Designing a nanobody against a BolA family protein

The target is a BolA family protein from Candidatus Bealeia paramacronuclearis.

Target sequence: MKKIHSKMPMREKIEKKLKTALDPQSLEVIDESHLHQGHSGSKSSGETHYFVRIGSAVFKNMNRIQQHRKVYEVLERELQSGVHALRIEVIAEA

Starting nanobody, numbered sequentially along the chain: QVQLQESGGGLVQAGGSLRLSCAASGSVPSDYILTWYRQAPGKQREWVATMLTESKILYASSVEGRFTLSRDNAKNTVYLQMNSLKPEDTAVYYCNLLIVTGEYWGQGTQVTVSS

Predicted starting complex, target first:
């Protein structure tokens, strides 16, 4: 596998930040940009709409609002630099 | 339950300003996240700005410096002040409220910016 030091895909950036900040036991980061293109026919980068499914012990004593705040704070830069939508599902600890 | 009503949309010339309101009624708790999205015809809905807390507000890079969120707790209303409007800001603007018990959407308000 070749390293691409200067051009990390947005999905990988999101995944790395969430792993580092939240040490999740469960994490899926899905690029959903293709599901939202409709009839635009656009050749968009495909890096604009993401679904995050995440479970982490960090969320143990947090309510739904605190959980969402935490994810937004971790991904602040990505939201400001090209992510147009972020859908979040927090998975309960087993 | 909670109901959301957007207002303040309309037709404005490029360079102009509008203030959108998202008024919440019903059992509105003090702790919430409020987000504005917009959707232009034939395009995907896009994030505009989020009030995470009263002191922590995030803006999309396309609107940063031009749009400002604020809230009036006495009226349970969040405002989106839109300055230096451009034709590309033309869209239906939606507010979204996330509280511990659920997620709520308004019906949207049309903003049209003519050149």
């Amino acid at each position: 596998m070749k390293k691409i030091h200067s051009k990390m895909p947005m999905r990988e950036k999101i995944e790395k930040k969430l792993k580092t900040a939240l040490d999740p036991q469960s994490l899926e980061v899905i690029d959903e940009s293709h599901l939202h293109q409709g009839h635009s026919g656009s050749k968009s980068s495909g890096e604009t709409h993401y679904f995050v499914r995440i479970g982490s012990a960090v969320f143990k004593n947090m309510n739904r609002i605190q959980q969402h705040r935490k994810v937004y704070e971790v991904l602040e830069r990505e939201l400001q630099s090209g992510v147009h939508a972020l859908r979040i599902e927090v998975i309960a600890e087993a | 339950q909670v109901q959301l009503q957007e207002s303040g949309g309309g037709l404005v010339q490029a360079g102009g300003s509008l203030r959108l309101s998202c008024a919440a009624s019903g059992s509105v708790p003090s702790d919430y996240i409020l987000t504005w999205y917009r959707q232009a015809p034939g395009k995907q809905r896009e994030w505009v700005a989020t009030m995470l807390t009263e002191s922590k507000i995030l803006y999309a890079s396309s609107v940063e410096g031009r749009f400002t969120l604020s809230r009036d707790n006495a009226k349970n209303t969040v405002y989106l002040q839109m300055n230096s409007l451009k034709p590309e800001d033309t869209a239906v603007y939606y507010c979204n409220l996330l509280i511990v018990t659920g997620e709520y959407w308004g019906q949207g308000t049309q903003v049209t910016v003519s050149s």

Every structure here is computed, and every binding outcome is a prediction drawn from those structures, not a measurement.

Round 1. The binder takes phenylalanine in place of Tyr32 in CDR1 and aspartate in place of Leu52 in CDR2. The pair is predicted to be very harmful. Both original residues hydrogen-bond to target Arg69 through their backbones, and Leu52 also lies against Arg69 and Tyr72. The variant has no reliable pose, perhaps because charged aspartate suits that nonpolar contact poorly.

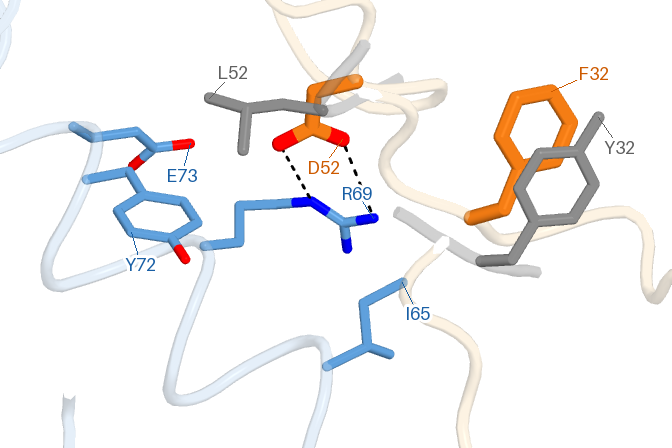
Aspartate 52 and phenylalanine 32 near target Arg69 and Tyr72, with old side chains gray, new ones orange and target residues blue. The close-ups each come from a single predicted structure, whose polar contacts are dashed; a bond that most other predictions lack is treated as absent in the text.

Round 2. Valine in place of Ile33, with glutamine in place of Tyr59, is predicted to impair binding. Ile33 rests on target Ile65, His68 and Arg69, whereas the shorter valine reaches only Arg69. Gln59 gains a backbone hydrogen bond to target Gln80, but binder Thr50 and Val100 lose their packing. The starting design stays in the lead.

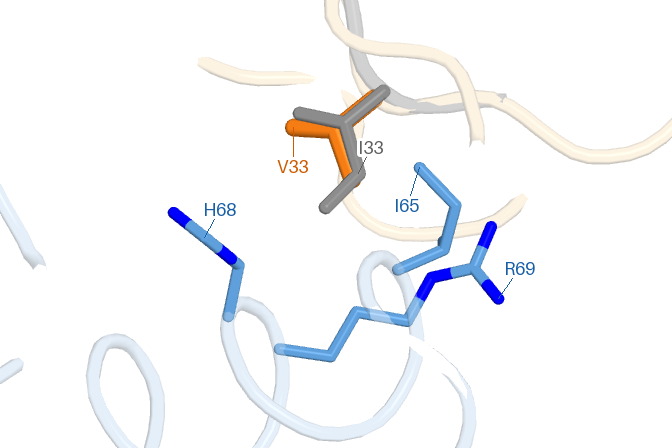
Valine 33 beside target Ile65, His68 and Arg69.

Round 3. Tyrosine goes in place of both Asp31 and Ile33, and glutamine in place of Leu52. Binding is predicted to be severely impaired. All three original residues touch target Arg69, Asp31 through a salt bridge that tyrosine cannot form. With no dependable pose, the separate effects cannot be untangled.

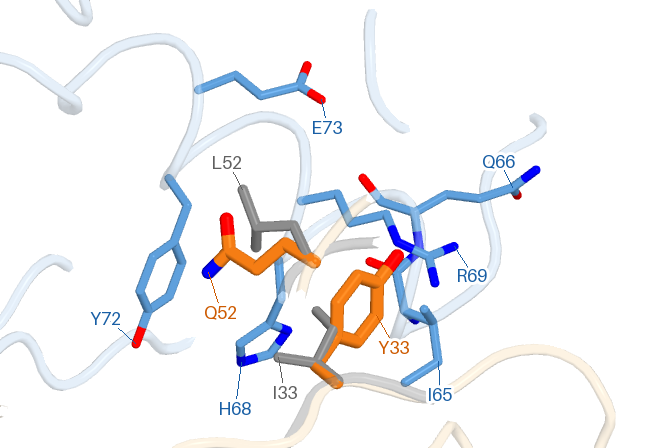
Tyrosine 33 and glutamine 52, laid onto the earlier pose, near target His68, Arg69 and Tyr72.

Round 4. Glycine in place of Asp31 and valine in place of Ile33 are predicted to do great harm, and the complex becomes uncertain. Glycine has no side chain to pair with target Arg69, which may compound the thinner packing seen with valine in round 2.

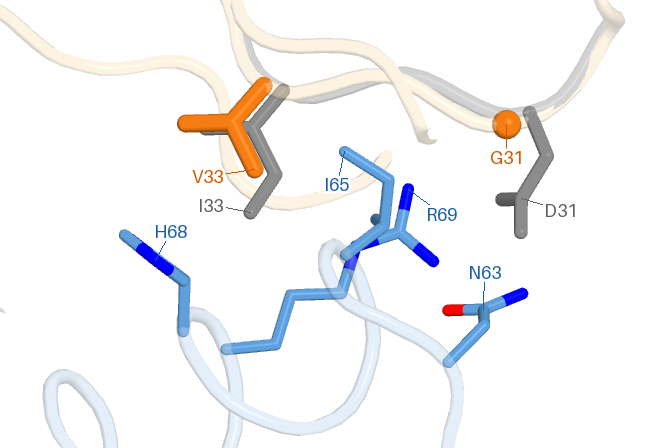
Valine 33 and glycine 31 near target Ile65, His68 and Arg69.

Round 5. This round puts leucine in place of Asp31, tyrosine in place of Lys56 and arginine in place of Leu58. The set is predicted to be highly harmful and yields no trustworthy pose. It removes the charges behind the salt bridges from Asp31 to target Arg69 and from Lys56 to target Glu76. Arginine could in principle pair with Glu76, which Leu58 touches, but no rescue is evident.

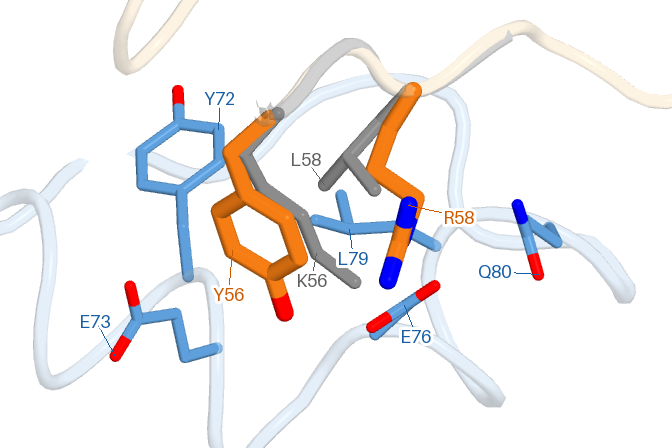
Arginine 58 and tyrosine 56, laid onto the earlier pose, near target Tyr72, Glu76 and Leu79.

Round 6. With phenylalanine in place of Leu52 and alanine in place of Val100 in CDR3, binding is predicted to suffer badly. No clear pose emerges. A rigid ring may not fit where leucine meets target Arg69 and Tyr72, and alanine may fall short of target Asn63, which Val100 touches.

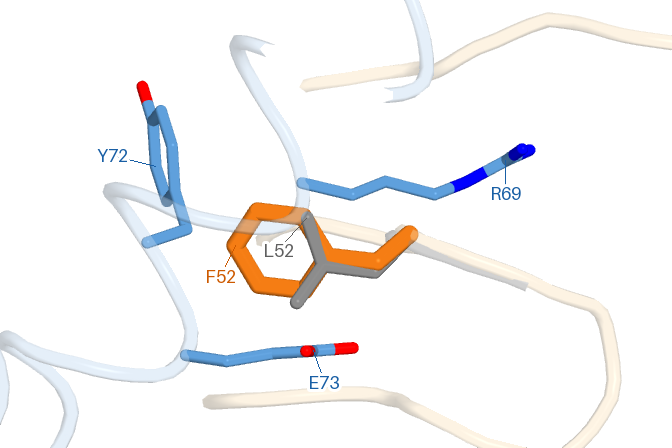
Phenylalanine 52, laid onto the earlier pose, near target Arg69, Tyr72 and Glu73.

Round 7. Phenylalanine in place of both Tyr32 and Thr50 is predicted to improve binding. Position 32 keeps its backbone bond to target Arg69, and position 50 now meets target Tyr72 with a larger, aromatic surface. Binder Asp31 gains packing on target Ile65, binder Ile33 reaches Tyr72, and framework Trp47 hydrogen-bonds to the backbone of target Leu79. This suggests a closer overall fit, though neither mutation can be credited alone. The variant becomes the best design so far.

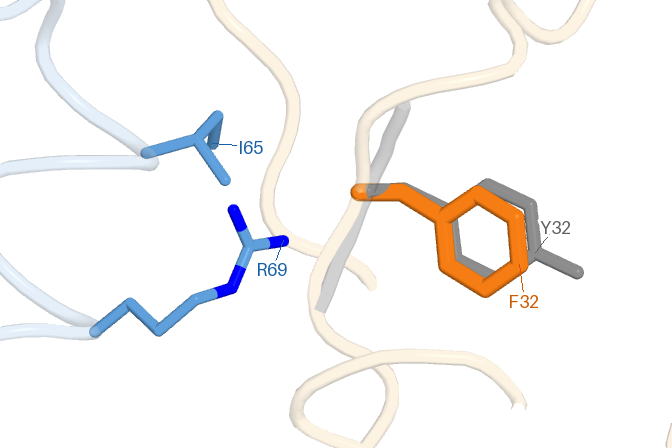
Phenylalanine 32 near target Ile65 and Arg69.

Round 8. Glutamate in place of Ile33, together with leucine in place of Gly102, is predicted to impair binding sharply, leaving the pose unresolved. Ile33 sits among target Ile65, His68, Arg69 and Tyr72, where burying a charge is probably costly despite the nearby arginine. Gly102 only grazes target Arg64, but a side chain there might distort CDR3.

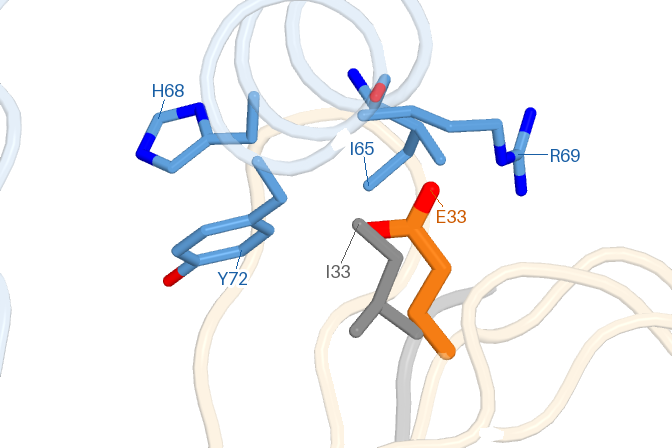
Glutamate 33, laid onto the earlier pose, among target Ile65, His68, Arg69 and Tyr72.

Round 9. Next come proline in place of Phe32 and valine in place of Leu52, which are predicted to be very harmful. The binder has no convincing placement. Both original residues bond to target Arg69 through the backbone, which proline may bend out of position, while valine has less reach toward target Tyr72.

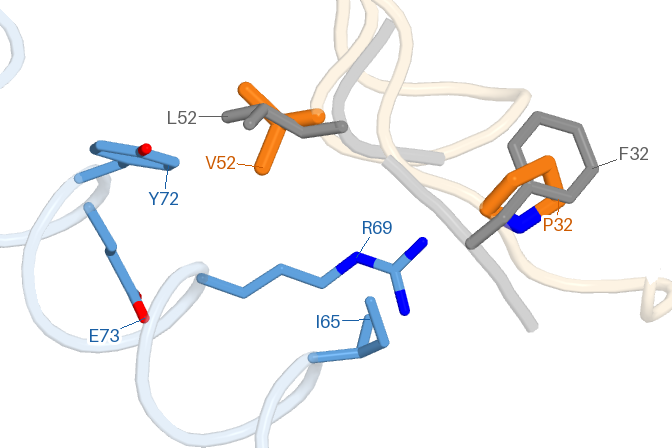
Valine 52 and proline 32 near target Arg69 and Tyr72.

Round 10. Tyrosine in place of Phe32, threonine in place of Phe50 and arginine in place of Lys56 are predicted to be harmful. The first two undo round 7, and the contacts gained then by binder Asp31, Ile33 and Trp47 disappear, although Leu52 regains packing on target Arg69. Arg56 preserves the salt bridge to target Glu76, so the reversions are the likelier cause.

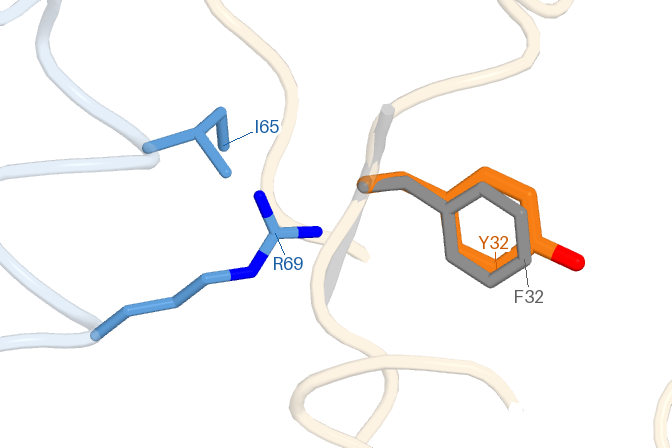
Tyrosine 32 near target Ile65 and Arg69.

Round 11. The mutations are asparagine in place of Leu58, phenylalanine in place of Tyr59 and valine in place of Gly102. They are predicted to impair binding greatly, and no credible pose remains. Leu58 lies against target Glu76, while Tyr59 and Gly102 merely brush target Gln80 and Arg64. Such modest contacts do not explain so large a loss.

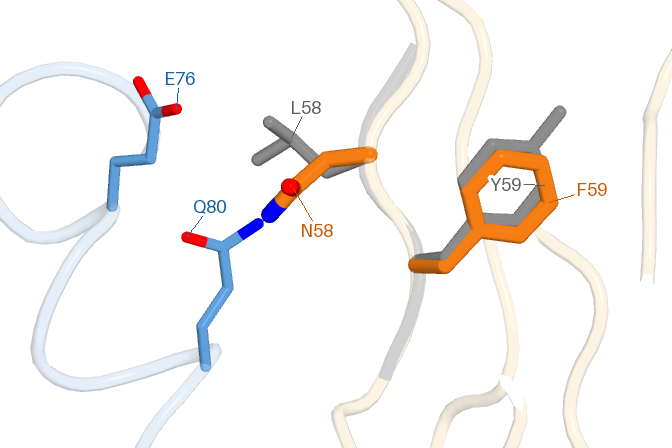
Asparagine 58 and phenylalanine 59, laid onto the earlier pose, near target Glu76 and Gln80.

Round 12. Tyrosine in place of both Thr53 and Val100, plus glutamine in place of Gly102, is predicted to be severely harmful. Thr53 touches target Arg69, Val100 touches target Asn63, and Gly102 skims target Arg64. Each replacement is larger, so crowding is plausible, but the pose is too uncertain to confirm it.

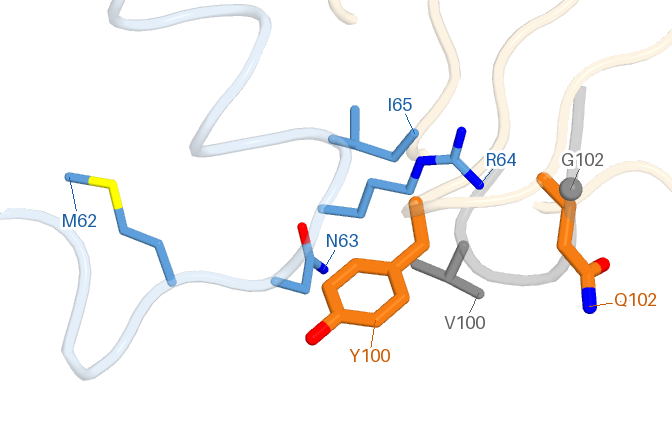
Tyrosine 100 and glutamine 102, laid onto the earlier pose, near target Asn63, Arg64 and Ile65.

Round 13. The binder receives tyrosine in place of Phe32, threonine in place of Phe50 and proline in place of Glu54. The combination is predicted to impair binding. The contacts from round 7 vanish again, and Thr50 hardly reaches target Tyr72. Position 54 makes no stable contact before or after, which again points to the reversions. The phenylalanines stay.

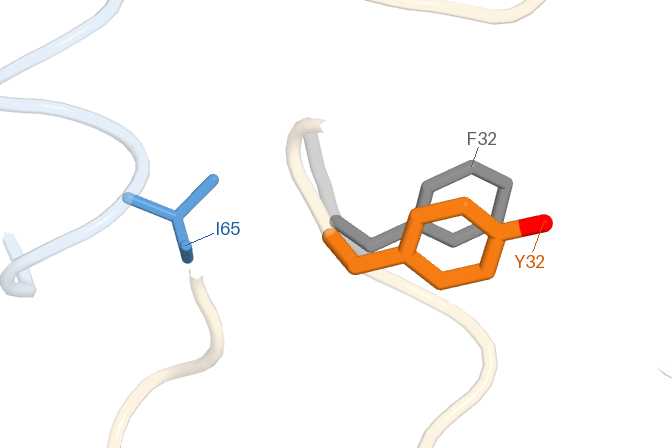
Tyrosine 32 near target Ile65.

Round 14. Glutamate in place of Asp31, tryptophan in place of Tyr59 and methionine in place of Leu98 are together predicted to be helpful. The longer Glu31 keeps the salt bridge to target Arg69 and trades packing on Ile65 for a hydrogen bond to Asn63. Trp59 gains a backbone bond to target Gln80, though Gln59 did so too without an overall benefit. Flexible Met98 covers target Arg64, Ile65 and His68, as leucine did. All three mutations carry forward into the new best design so far.

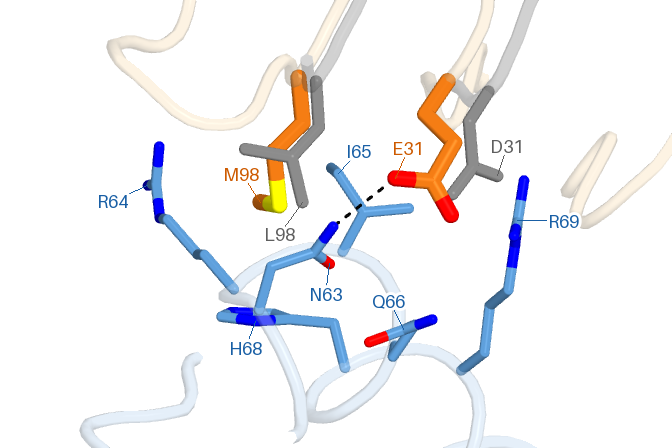
Glutamate 31 and methionine 98 near target Asn63, Arg64, Ile65, His68 and Arg69.

Round 15. Alanine in place of Ile33 and leucine in place of Val100 are predicted to impair binding heavily. Alanine loses target His68 and Tyr72 and only skims Ile65 and Arg69. Binder Glu31 and Thr53 also lose their hold on Arg69, suggesting that Ile33 helps seat its neighbors. Leu100 adds packing on Ile65, which does not make up the difference.

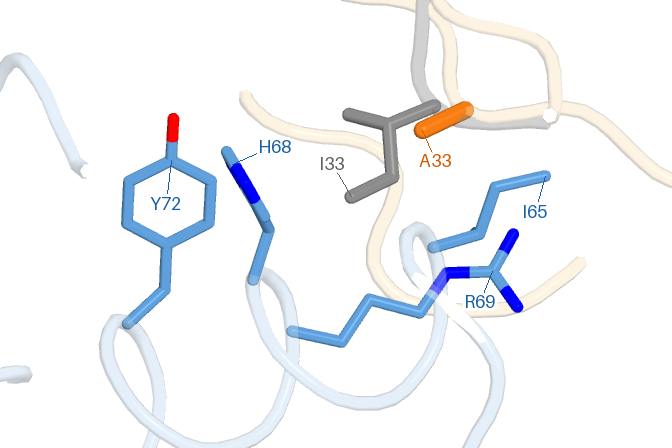
Alanine 33 beside target Ile65, His68, Arg69 and Tyr72.

Round 16. Glutamine in place of Phe32, with methionine in place of Leu58, is predicted to be harmless but no real gain. The bond from position 32 to target Arg69 survives, as befits a backbone contact. Met58 keeps touching target Glu76 and also reaches Leu79. Neither mutation is retained.

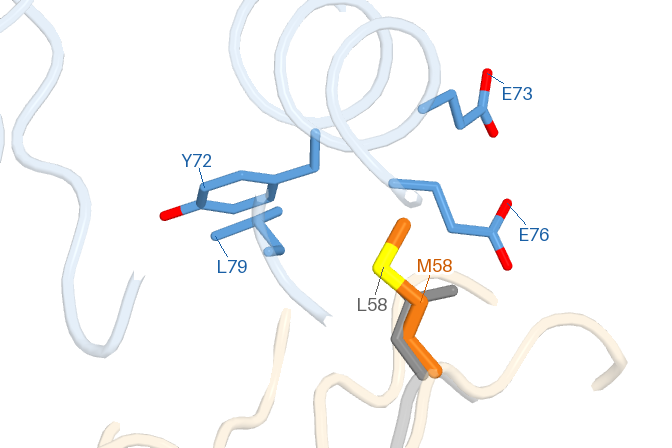
Methionine 58 near target Tyr72, Glu76 and Leu79.

The best design overall comes from round 14. It carries Glu31, Phe32, Phe50, Trp59 and Met98, has a confidently modelled interface, and is predicted to bind far better than the start.

Final sequence: QVQLQESGGGLVQAGGSLRLSCAASGSVPSEFILTWYRQAPGKQREWVAFMLTESKILWASSVEGRFTLSRDNAKNTVYLQMNSLKPEDTAVYYCNLMIVTGEYWGQGTQVTVSS

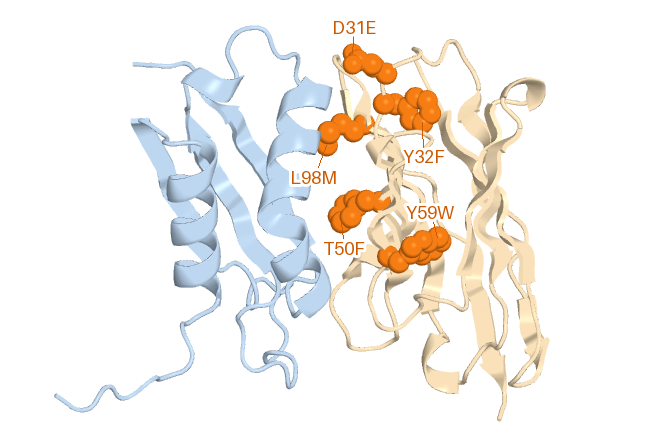
The final complex, with the target pale blue, the binder pale orange and side chains that differ from the start as orange spheres.

The predictions favor a binder that covers the target's helical face from Arg64 to Gln80, centered on Arg69 and Tyr72. They favor isoleucine at binder position 33, leucine at 52 and phenylalanine at 50, which lies against target Tyr72 and Leu79. Around this nonpolar center, an acidic residue at 31 pairs with target Arg69 and a basic one at 56 with target Glu76. Position 32 bonds through its backbone and accepts glutamine as well as phenylalanine.

In CDR3, the favored design sets Met98 against target Arg64, Ile65 and His68, and Val100 against Asn63. Target Arg64 also meets binder Glu103 and the backbones of Ile99 and Gly102. Framework residues 44 to 47, never mutated here, engage target residues including His49 and His84.

The predictions argue against shrinking, enlarging or charging Ile33, replacing Leu52, Val100 or Gly102, and removing the charge at 31. Because mutations always come in groups here, these are recurring patterns rather than isolated effects.